Student: A glutamate projects from a helix of our target, an EthD domain-containing protein from Actinomycetes, and the nanobody's CDR1 and CDR2 loops meet over it.

The target sequence is: MIKLVAVVRRKEDIGFEEFQHLWCEEHPQLVLQMPGVRRYSQNLAFEGRTRTWPLDGVAEVWFDDKRAVREAFASEAGAAATEHEKTFAGEVTWFLAEEIAYERGTEQ

The starting nanobody is: EVQLVESGGGVVQPGGSLRLSCAASGFTSKYGVMYWYRQAAGIERELIASILSSGLAFYADSVKGRFTISRDNSENTMYLQMNSLRAEDTGLYYCVKSQFVRGRSPRIIKVWGQGTLVTVSS

Here is the predicted structure of the unmutated complex.
Amino acid sequence: MIKLVAVVRRKEDIGFEEFQHLWCEEHPQLVLQMPGVRRYSQNLAFEGRTRTWPLDGVAEVWFDDKRAVREAFASEAGAAATEHEKTFAGEVTWFLAEEIAYERGTEQ
Amino acid sequence: EVQLVESGGGVVQPGGSLRLSCAASGFTSKYGVMYWYRQAAGIERELIASILSSGLAFYADSVKGRFTISRDNSENTMYLQMNSLRAEDTGLYYCVKSQFVRGRSPRIIKVWGQGTLVTVSS
């Protein structure tokens, strides 16, 4: 299983609330219809007054393998997701990742 | 407070048409996904159509080609044109809209209307 990680900065001409409606409310409708998507999560940057974040959000999309990624983005649903991205994103960069996770287990 | 009110349900013969309407009020944004669900007696609710603020629409296979969803963002309304109706289309039809909520963590919830009854019978 591999993960697509997408780093998103919103368009300069939209505010934080408009971005979250388009990205958080609407965009998942398209991503979840892409074939081969196993899981989707969004990490929305906090709107802070004393700190400027380098980006507005990070999306994570899980697939079985690299072929599944290519098929998903070549699909009709994938094309629709890419087009919808233009309504809220000024800049998107992405990479494919292998997740390395660490947990503090219960003491068992 | 946010509300969704459906209208346009009724009794119709097989092969007939109906147009459902949904008025949304109290929402702070014209954006978000709007949905039509239906529920027949003894069956779980079925998502039959959804539509983005752009007008991009999605349909369940059971209604594709017969039903058309649309929305008017300026009036905060949504419609479902139902053509070539069949007995299996009988059920309670719900208008649903996504809402971003804050709390301990942000999340997306669905706000539901009360439903409008559609009966397809000869």

What surrounds that glutamate?

Tutor: It is Glu26, numbering each chain sequentially rather than by an antibody scheme. The same helical surface carries acidic Glu18 and Glu25, polar Gln20, His21, Gln29 and Gln33, and nonpolar Leu22 and Leu30. None of these binders has been made or tested, so structures and binding effects alike are predictions.

Student: The binder's Gly32 hydrogen-bonds through its backbone to target Glu26. Explain what Gly32Glu does to binding.

Tutor: It is predicted to impair binding severely, and the mutant has no reliable pose. A glutamate here probably crowds a close backbone approach while bringing negative charge toward Glu26.

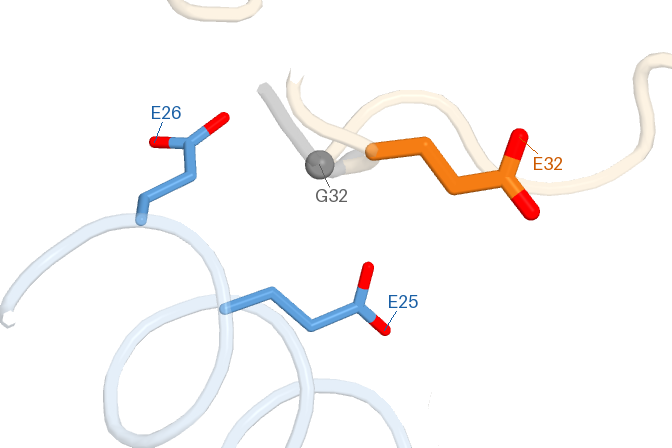
Gly32Glu beside target Glu25 and Glu26, with the old residue in gray, the new in orange and the target's in blue. Throughout, dashed lines are the polar contacts of just the one model drawn; a bond that most other predictions lack is treated as absent in the text.

Student: In CDR3, Phe100 rests against target Gln20, Cys24 and Glu25, with a backbone hydrogen bond to Glu25. How does Phe100Trp alter recognition?

Tutor: Predicted recognition is about unchanged, so phenylalanine stays. Tryptophan keeps the Cys24 and Glu25 contacts but leaves Gln20. Among other shifts, binder Tyr35 gains a hydrogen bond to target Gln29, while binder Ser98 loses its bond to Glu25. Another large aromatic ring seems an even trade.

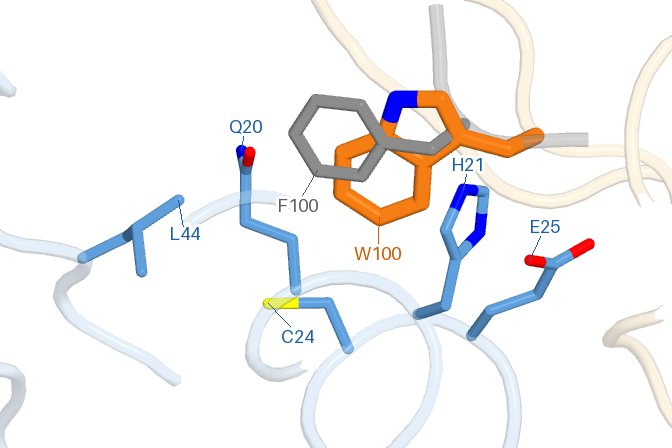
Phe100Trp with target Gln20, His21, Cys24, Glu25 and Leu44.

Student: Leu52, in CDR2, lies against target Glu26, Gln29 and Leu30. Is it true that Leu52Glu would leave binding unaffected?

Tutor: No, binding is expected to drop. The glutamate touches the same residues and even hydrogen-bonds to Gln29, but its charge sits close to Glu26, and binder Ser98 loses its bond to target Glu25. Repulsion probably outweighs the new bond.

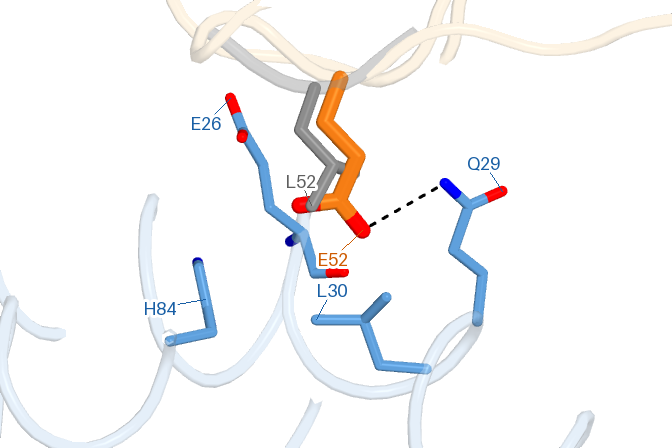
Leu52Glu with target Glu26, Gln29, Leu30 and His84.

Student: Take Leu52Glu together with Ile108Glu, replacing a CDR3 isoleucine that touches target Cys24 and Glu25. Tell me whether this mutant gains or loses affinity.

Tutor: It loses a great deal of predicted affinity, and no dependable pose emerges. Both mutations put acids where hydrocarbon meets target glutamates in the running best. Since Leu52Glu alone costs less, Ile108Glu probably adds to the damage.

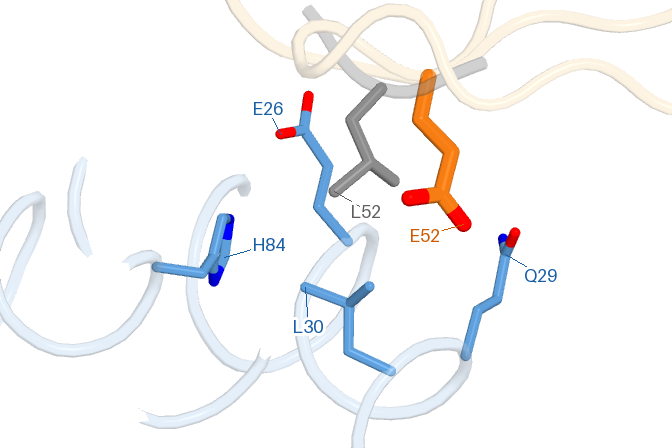
Leu52Glu in the double mutant, with target Glu26, Gln29, Leu30 and His84.

Student: Binder Val33 touches target Glu26 and Gln29, and Phe100 covers Gln20, Cys24 and Glu25. Would Val33Arg with Phe100Arg hurt how the binder sticks?

Tutor: Yes, the pair is predicted to hurt badly, leaving the binder's placement uncertain. Positive charge might seem to suit an acidic helix, but long, flexible arginines may fail to replace the close fit of valine and phenylalanine. Neither mutation can be blamed separately.

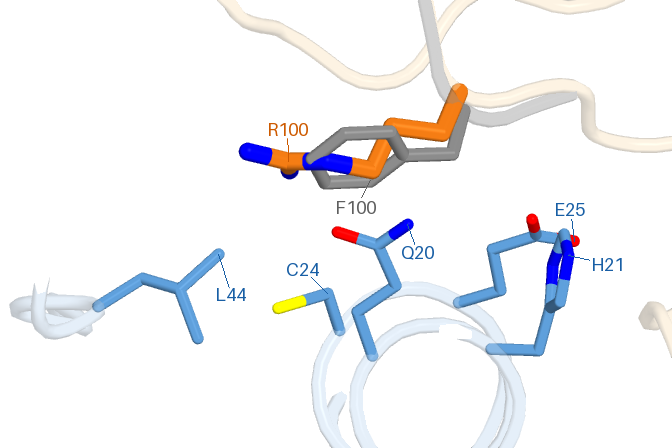
Phe100Arg with target Gln20, His21, Cys24, Glu25 and Leu44, the mutant laid onto the earlier design's pose.

Student: Leu52Lys replaces the binder leucine over target Glu26, Gln29 and Leu30. Claim: this mutant and the running best bind about equally. True or false?

Tutor: False; it is computed to bind far worse, with no trustworthy pose. Both charges do poorly at position 52, which suggests that this patch favors nonpolar packing despite the nearby acid.

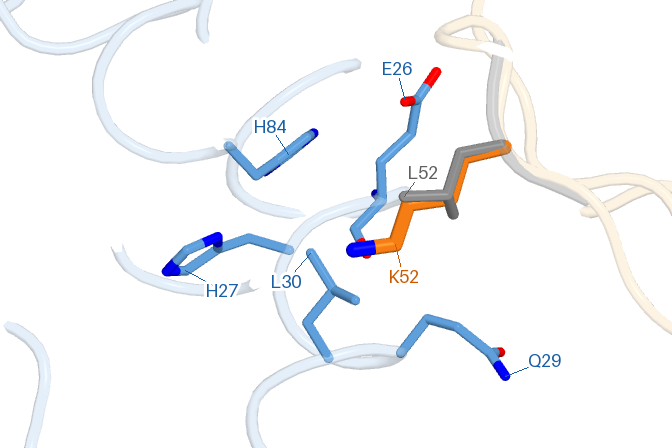
Leu52Lys laid onto the earlier design's pose, with target Glu26, His27, Gln29, Leu30 and His84.

Student: Ser98, in CDR3, hydrogen-bonds to target Glu25. Explain what Ser98Thr does to binding.

Tutor: It enhances predicted binding and joins the running best. Threonine keeps the hydrogen bond and also packs against Glu25, plausibly thanks to its extra methyl group. Nearby, binder Gln99 gains a backbone bond to Glu25 and binder Arg102 reaches target Glu17, although Phe100 loses its packing against Cys24 and Glu25.

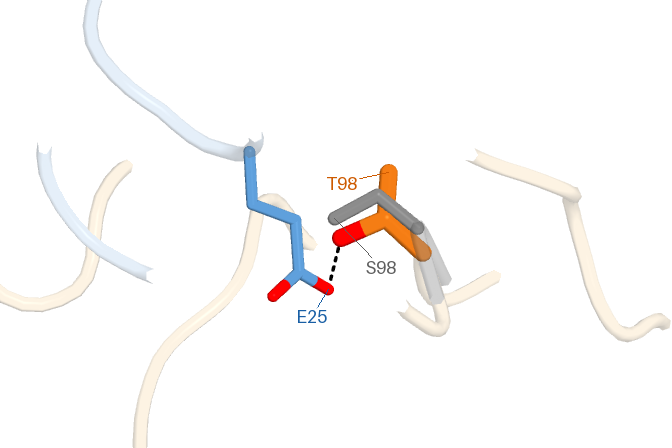
Ser98Thr with target Glu25.

Student: In that design, CDR1's Val33 leans on target Glu26. How does Val33Ser alter recognition?

Tutor: Modelled recognition worsens sharply. Serine hydrogen-bonds to target Gln29, and its backbone bonds to the backbone of Glu25. However, binder Thr98 switches from the Glu25 side chain to its backbone, and binder Leu56 comes off target Leu30. Valine's branched hydrocarbon may seat the loops in a way that new polar bonds cannot replace.

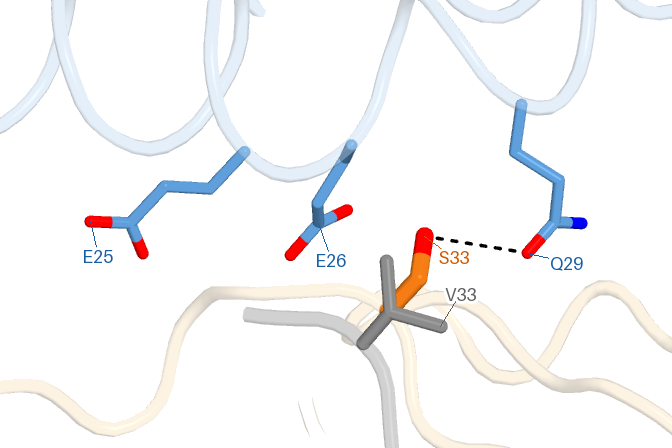
Val33Ser with target Glu25, Glu26 and Gln29.

Student: Phe58, in CDR2, lies across target Gln29, Leu30 and Gln33. Is it true that Phe58Gln would leave binding unaffected?

Tutor: No, binding is predicted to rise, and the mutation is carried forward with Ser98Thr. Gln58 hydrogen-bonds to Gln29 and Gln33. Binder Phe100 regains its packing on target Glu25, while some other contacts lapse. An amide can both donate and accept hydrogen bonds, so it probably suits these glutamines better than a ring does.

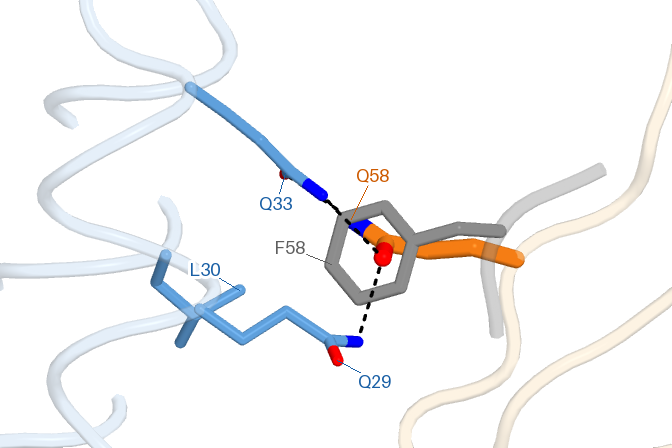
Phe58Gln with target Gln29, Leu30 and Gln33.

Student: Binder Phe100 now touches target Gln20, His21, Glu25 and Leu44, with its backbone bonded to Glu25. Tell me whether the Phe100Leu mutant gains or loses affinity.

Tutor: It loses heavily in computed affinity. Leucine retains only the packing against Glu25, and the pose shifts, taking binder Ser29 off target His21 and binder Tyr31 off target Glu18. Given that tryptophan is tolerated, this position seems to need a broad aromatic face, beyond simply being nonpolar.

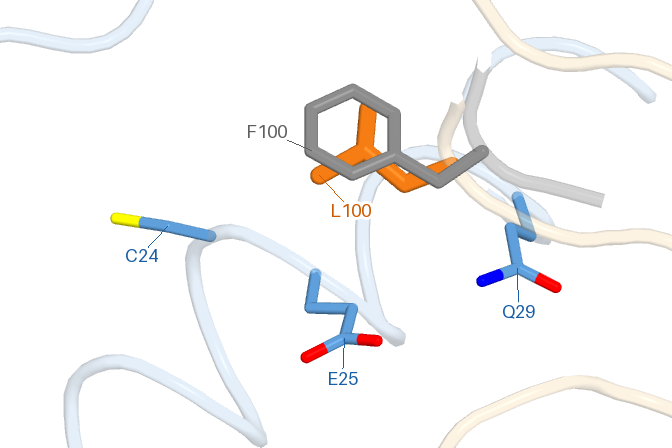
Phe100Leu with target Cys24, Glu25 and Gln29, the old binder laid onto the new pose.

Student: Tyr31, in CDR1, hydrogen-bonds to target Glu18 and rests on Glu18, His21 and Leu22. Would Tyr31Leu hurt how the binder sticks?

Tutor: No, the prediction shows no real effect, and tyrosine stays. Leucine gives up the hydrogen bond but covers the same residues, so packing probably matters more here than the hydroxyl does.

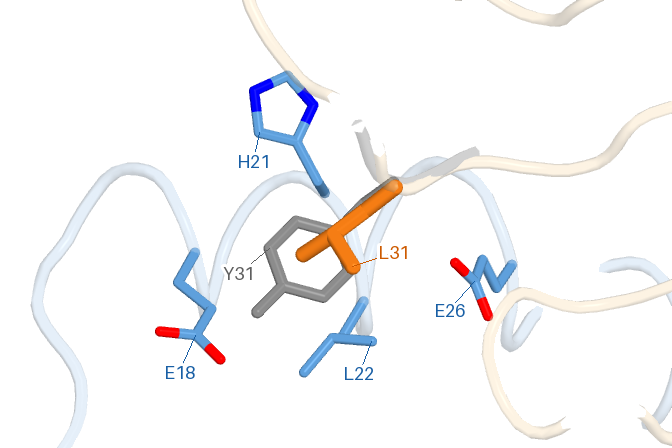
Tyr31Leu with target Glu18, His21, Leu22 and Glu26.

Student: Lys97, in CDR3, makes no lasting contact with the target. Claim: the Lys97Tyr mutant and the running best bind about equally. True or false?

Tutor: False; it is expected to bind much worse. Tyrosine makes no lasting contact either, yet binder Ser29 leaves target His21, and binder Gly32 and Gln58 lose their hydrogen bonds to target Glu26 and Gln33, respectively. Direct contact does not explain this; perhaps the lysine supports the shape of the loops.

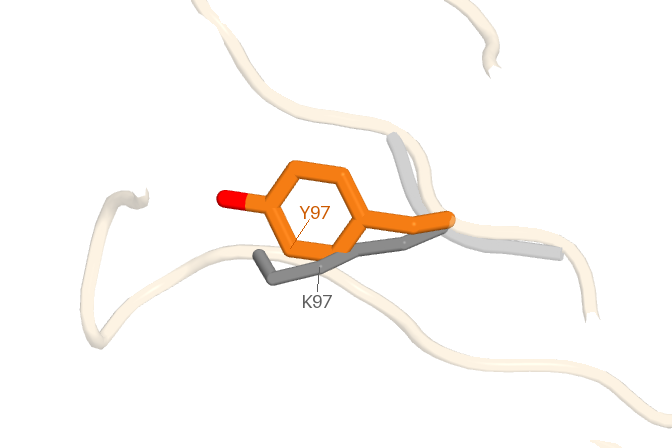
Lys97Tyr, the old binder laid onto the new pose, with no target residue near enough to draw.

Student: Binder Gln99 only grazes target Glu25. Explain what Gln99Glu does to binding.

Tutor: It leaves predicted binding essentially unchanged, so glutamine stays. The new acid lies near the like charge of Glu25, but a side chain so loosely engaged may remain surrounded by water, which would soften the repulsion.

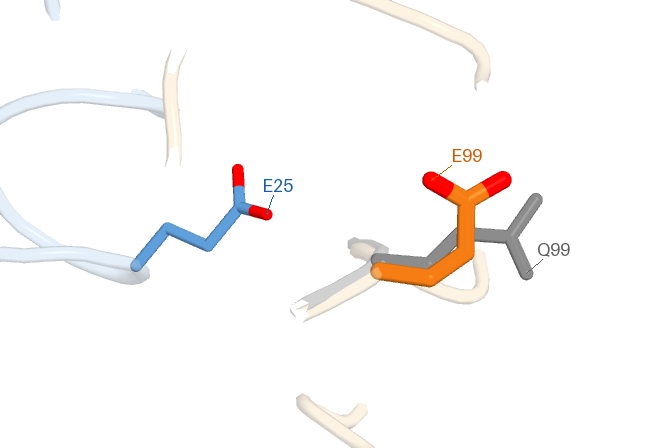
Gln99Glu with target Glu25.

Student: Binder Leu52 now touches target Glu26, Leu30 and His84, while CDR3's Lys110 has no persistent contact. How do Leu52Phe and Lys110Phe together alter recognition?

Tutor: Predicted recognition improves, and both enter the running best. Phe52 keeps leucine's contacts and adds target Gln29, which Phe110 just brushes. Binder Val33 also packs on Gln29 again, though binder Ser50 and Gln58 lose their hydrogen bonds to it. A broader nonpolar surface at 52 is a plausible reason, but neither mutation appears alone, so the credit belongs to the pair.

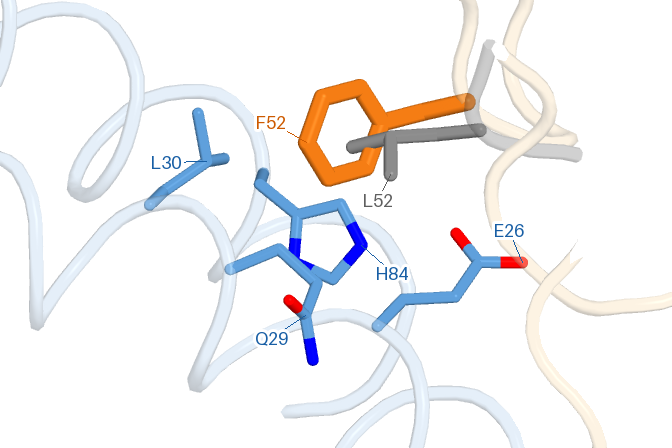
Leu52Phe with target Glu26, Gln29, Leu30 and His84.

Student: Binder Val33 sits against target Glu26 and Gln29, and binder Ser53 bonds to Glu26 through both backbone and side chain. Is it true that Val33Lys with Ser53Tyr would leave binding unaffected?

Tutor: No, modelled binding drops steeply, and the pose is too uncertain to read contacts from. Both replacements are larger and may crowd Glu26, and tyrosine is unlikely to place its hydroxyl where serine does. Their separate effects are unknown.

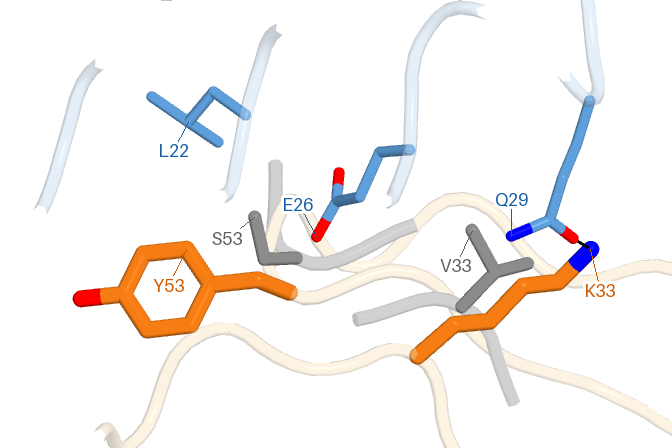
Val33Lys and Ser53Tyr with target Leu22, Glu26 and Gln29.

Student: Tyr31Asp changes the binder residue over target Glu18, His21 and Leu22, and Val33Thr the one against Glu26 and Gln29. Tell me whether a mutant with both gains or loses affinity.

Tutor: It is predicted to lose much of its affinity, with no convincing pose. Aspartate probably sacrifices the packing that tyrosine or leucine supplies, while facing acidic Glu18. Threonine keeps valine's shape but adds polarity. Either or both could be responsible.

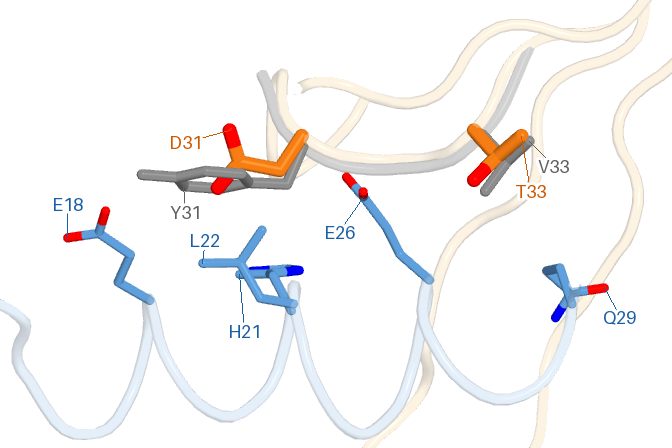
Tyr31Asp and Val33Thr laid onto the earlier design's pose, with target Glu18, His21, Leu22, Glu26 and Gln29.

Student: Which design comes out best overall?

Tutor: The one carrying Leu52Phe, Phe58Gln, Ser98Thr and Lys110Phe. It is predicted to bind far better than the start, and its interface is modelled with confidence.

Its sequence is: EVQLVESGGGVVQPGGSLRLSCAASGFTSKYGVMYWYRQAAGIERELIASIFSSGLAQYADSVKGRFTISRDNSENTMYLQMNSLRAEDTGLYYCVKTQFVRGRSPRIIFVWGQGTLVTVSS

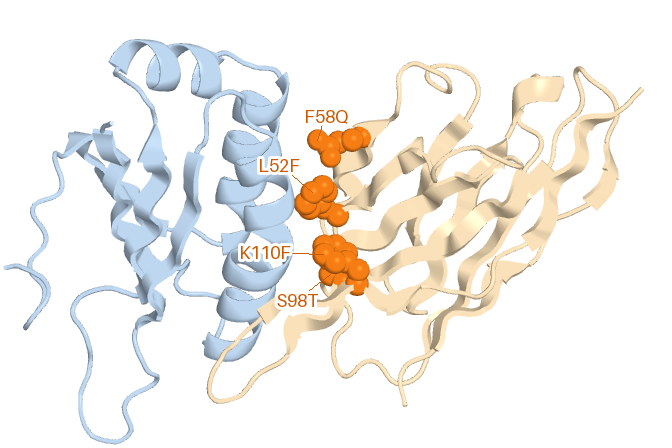
The whole final complex, with the target pale blue, the binder pale orange and the side chains that differ from the start as orange spheres.

Student: What does this target want from a binder?

Tutor: The predictions favor nonpolar packing along the helical surface, with neutral groups supplying most hydrogen bonds. Around target Glu26, that means small Gly32 and Ser53 in the binder, compact Val33, and a hydrophobic residue at 52, where phenylalanine does best when paired with Phe110. At target Glu25, they favor binder Thr98, which both bonds and packs, with an aromatic ring at 100 and nonpolar Ile108. Toward the edges, binder Gln58 suits target Gln33, and either tyrosine or leucine at 31 covers target Glu18, His21 and Leu22.

They argue against charge of either sign at binder position 52, glutamate at 32, serine at 33 and leucine at 100. Although the site is acidic, every mutant that puts a new positive charge into the packed interface fares badly, and an added acid is tolerated only at loosely engaged position 99. They also favor keeping Lys97 over tyrosine, even though it has no steady hold on the target.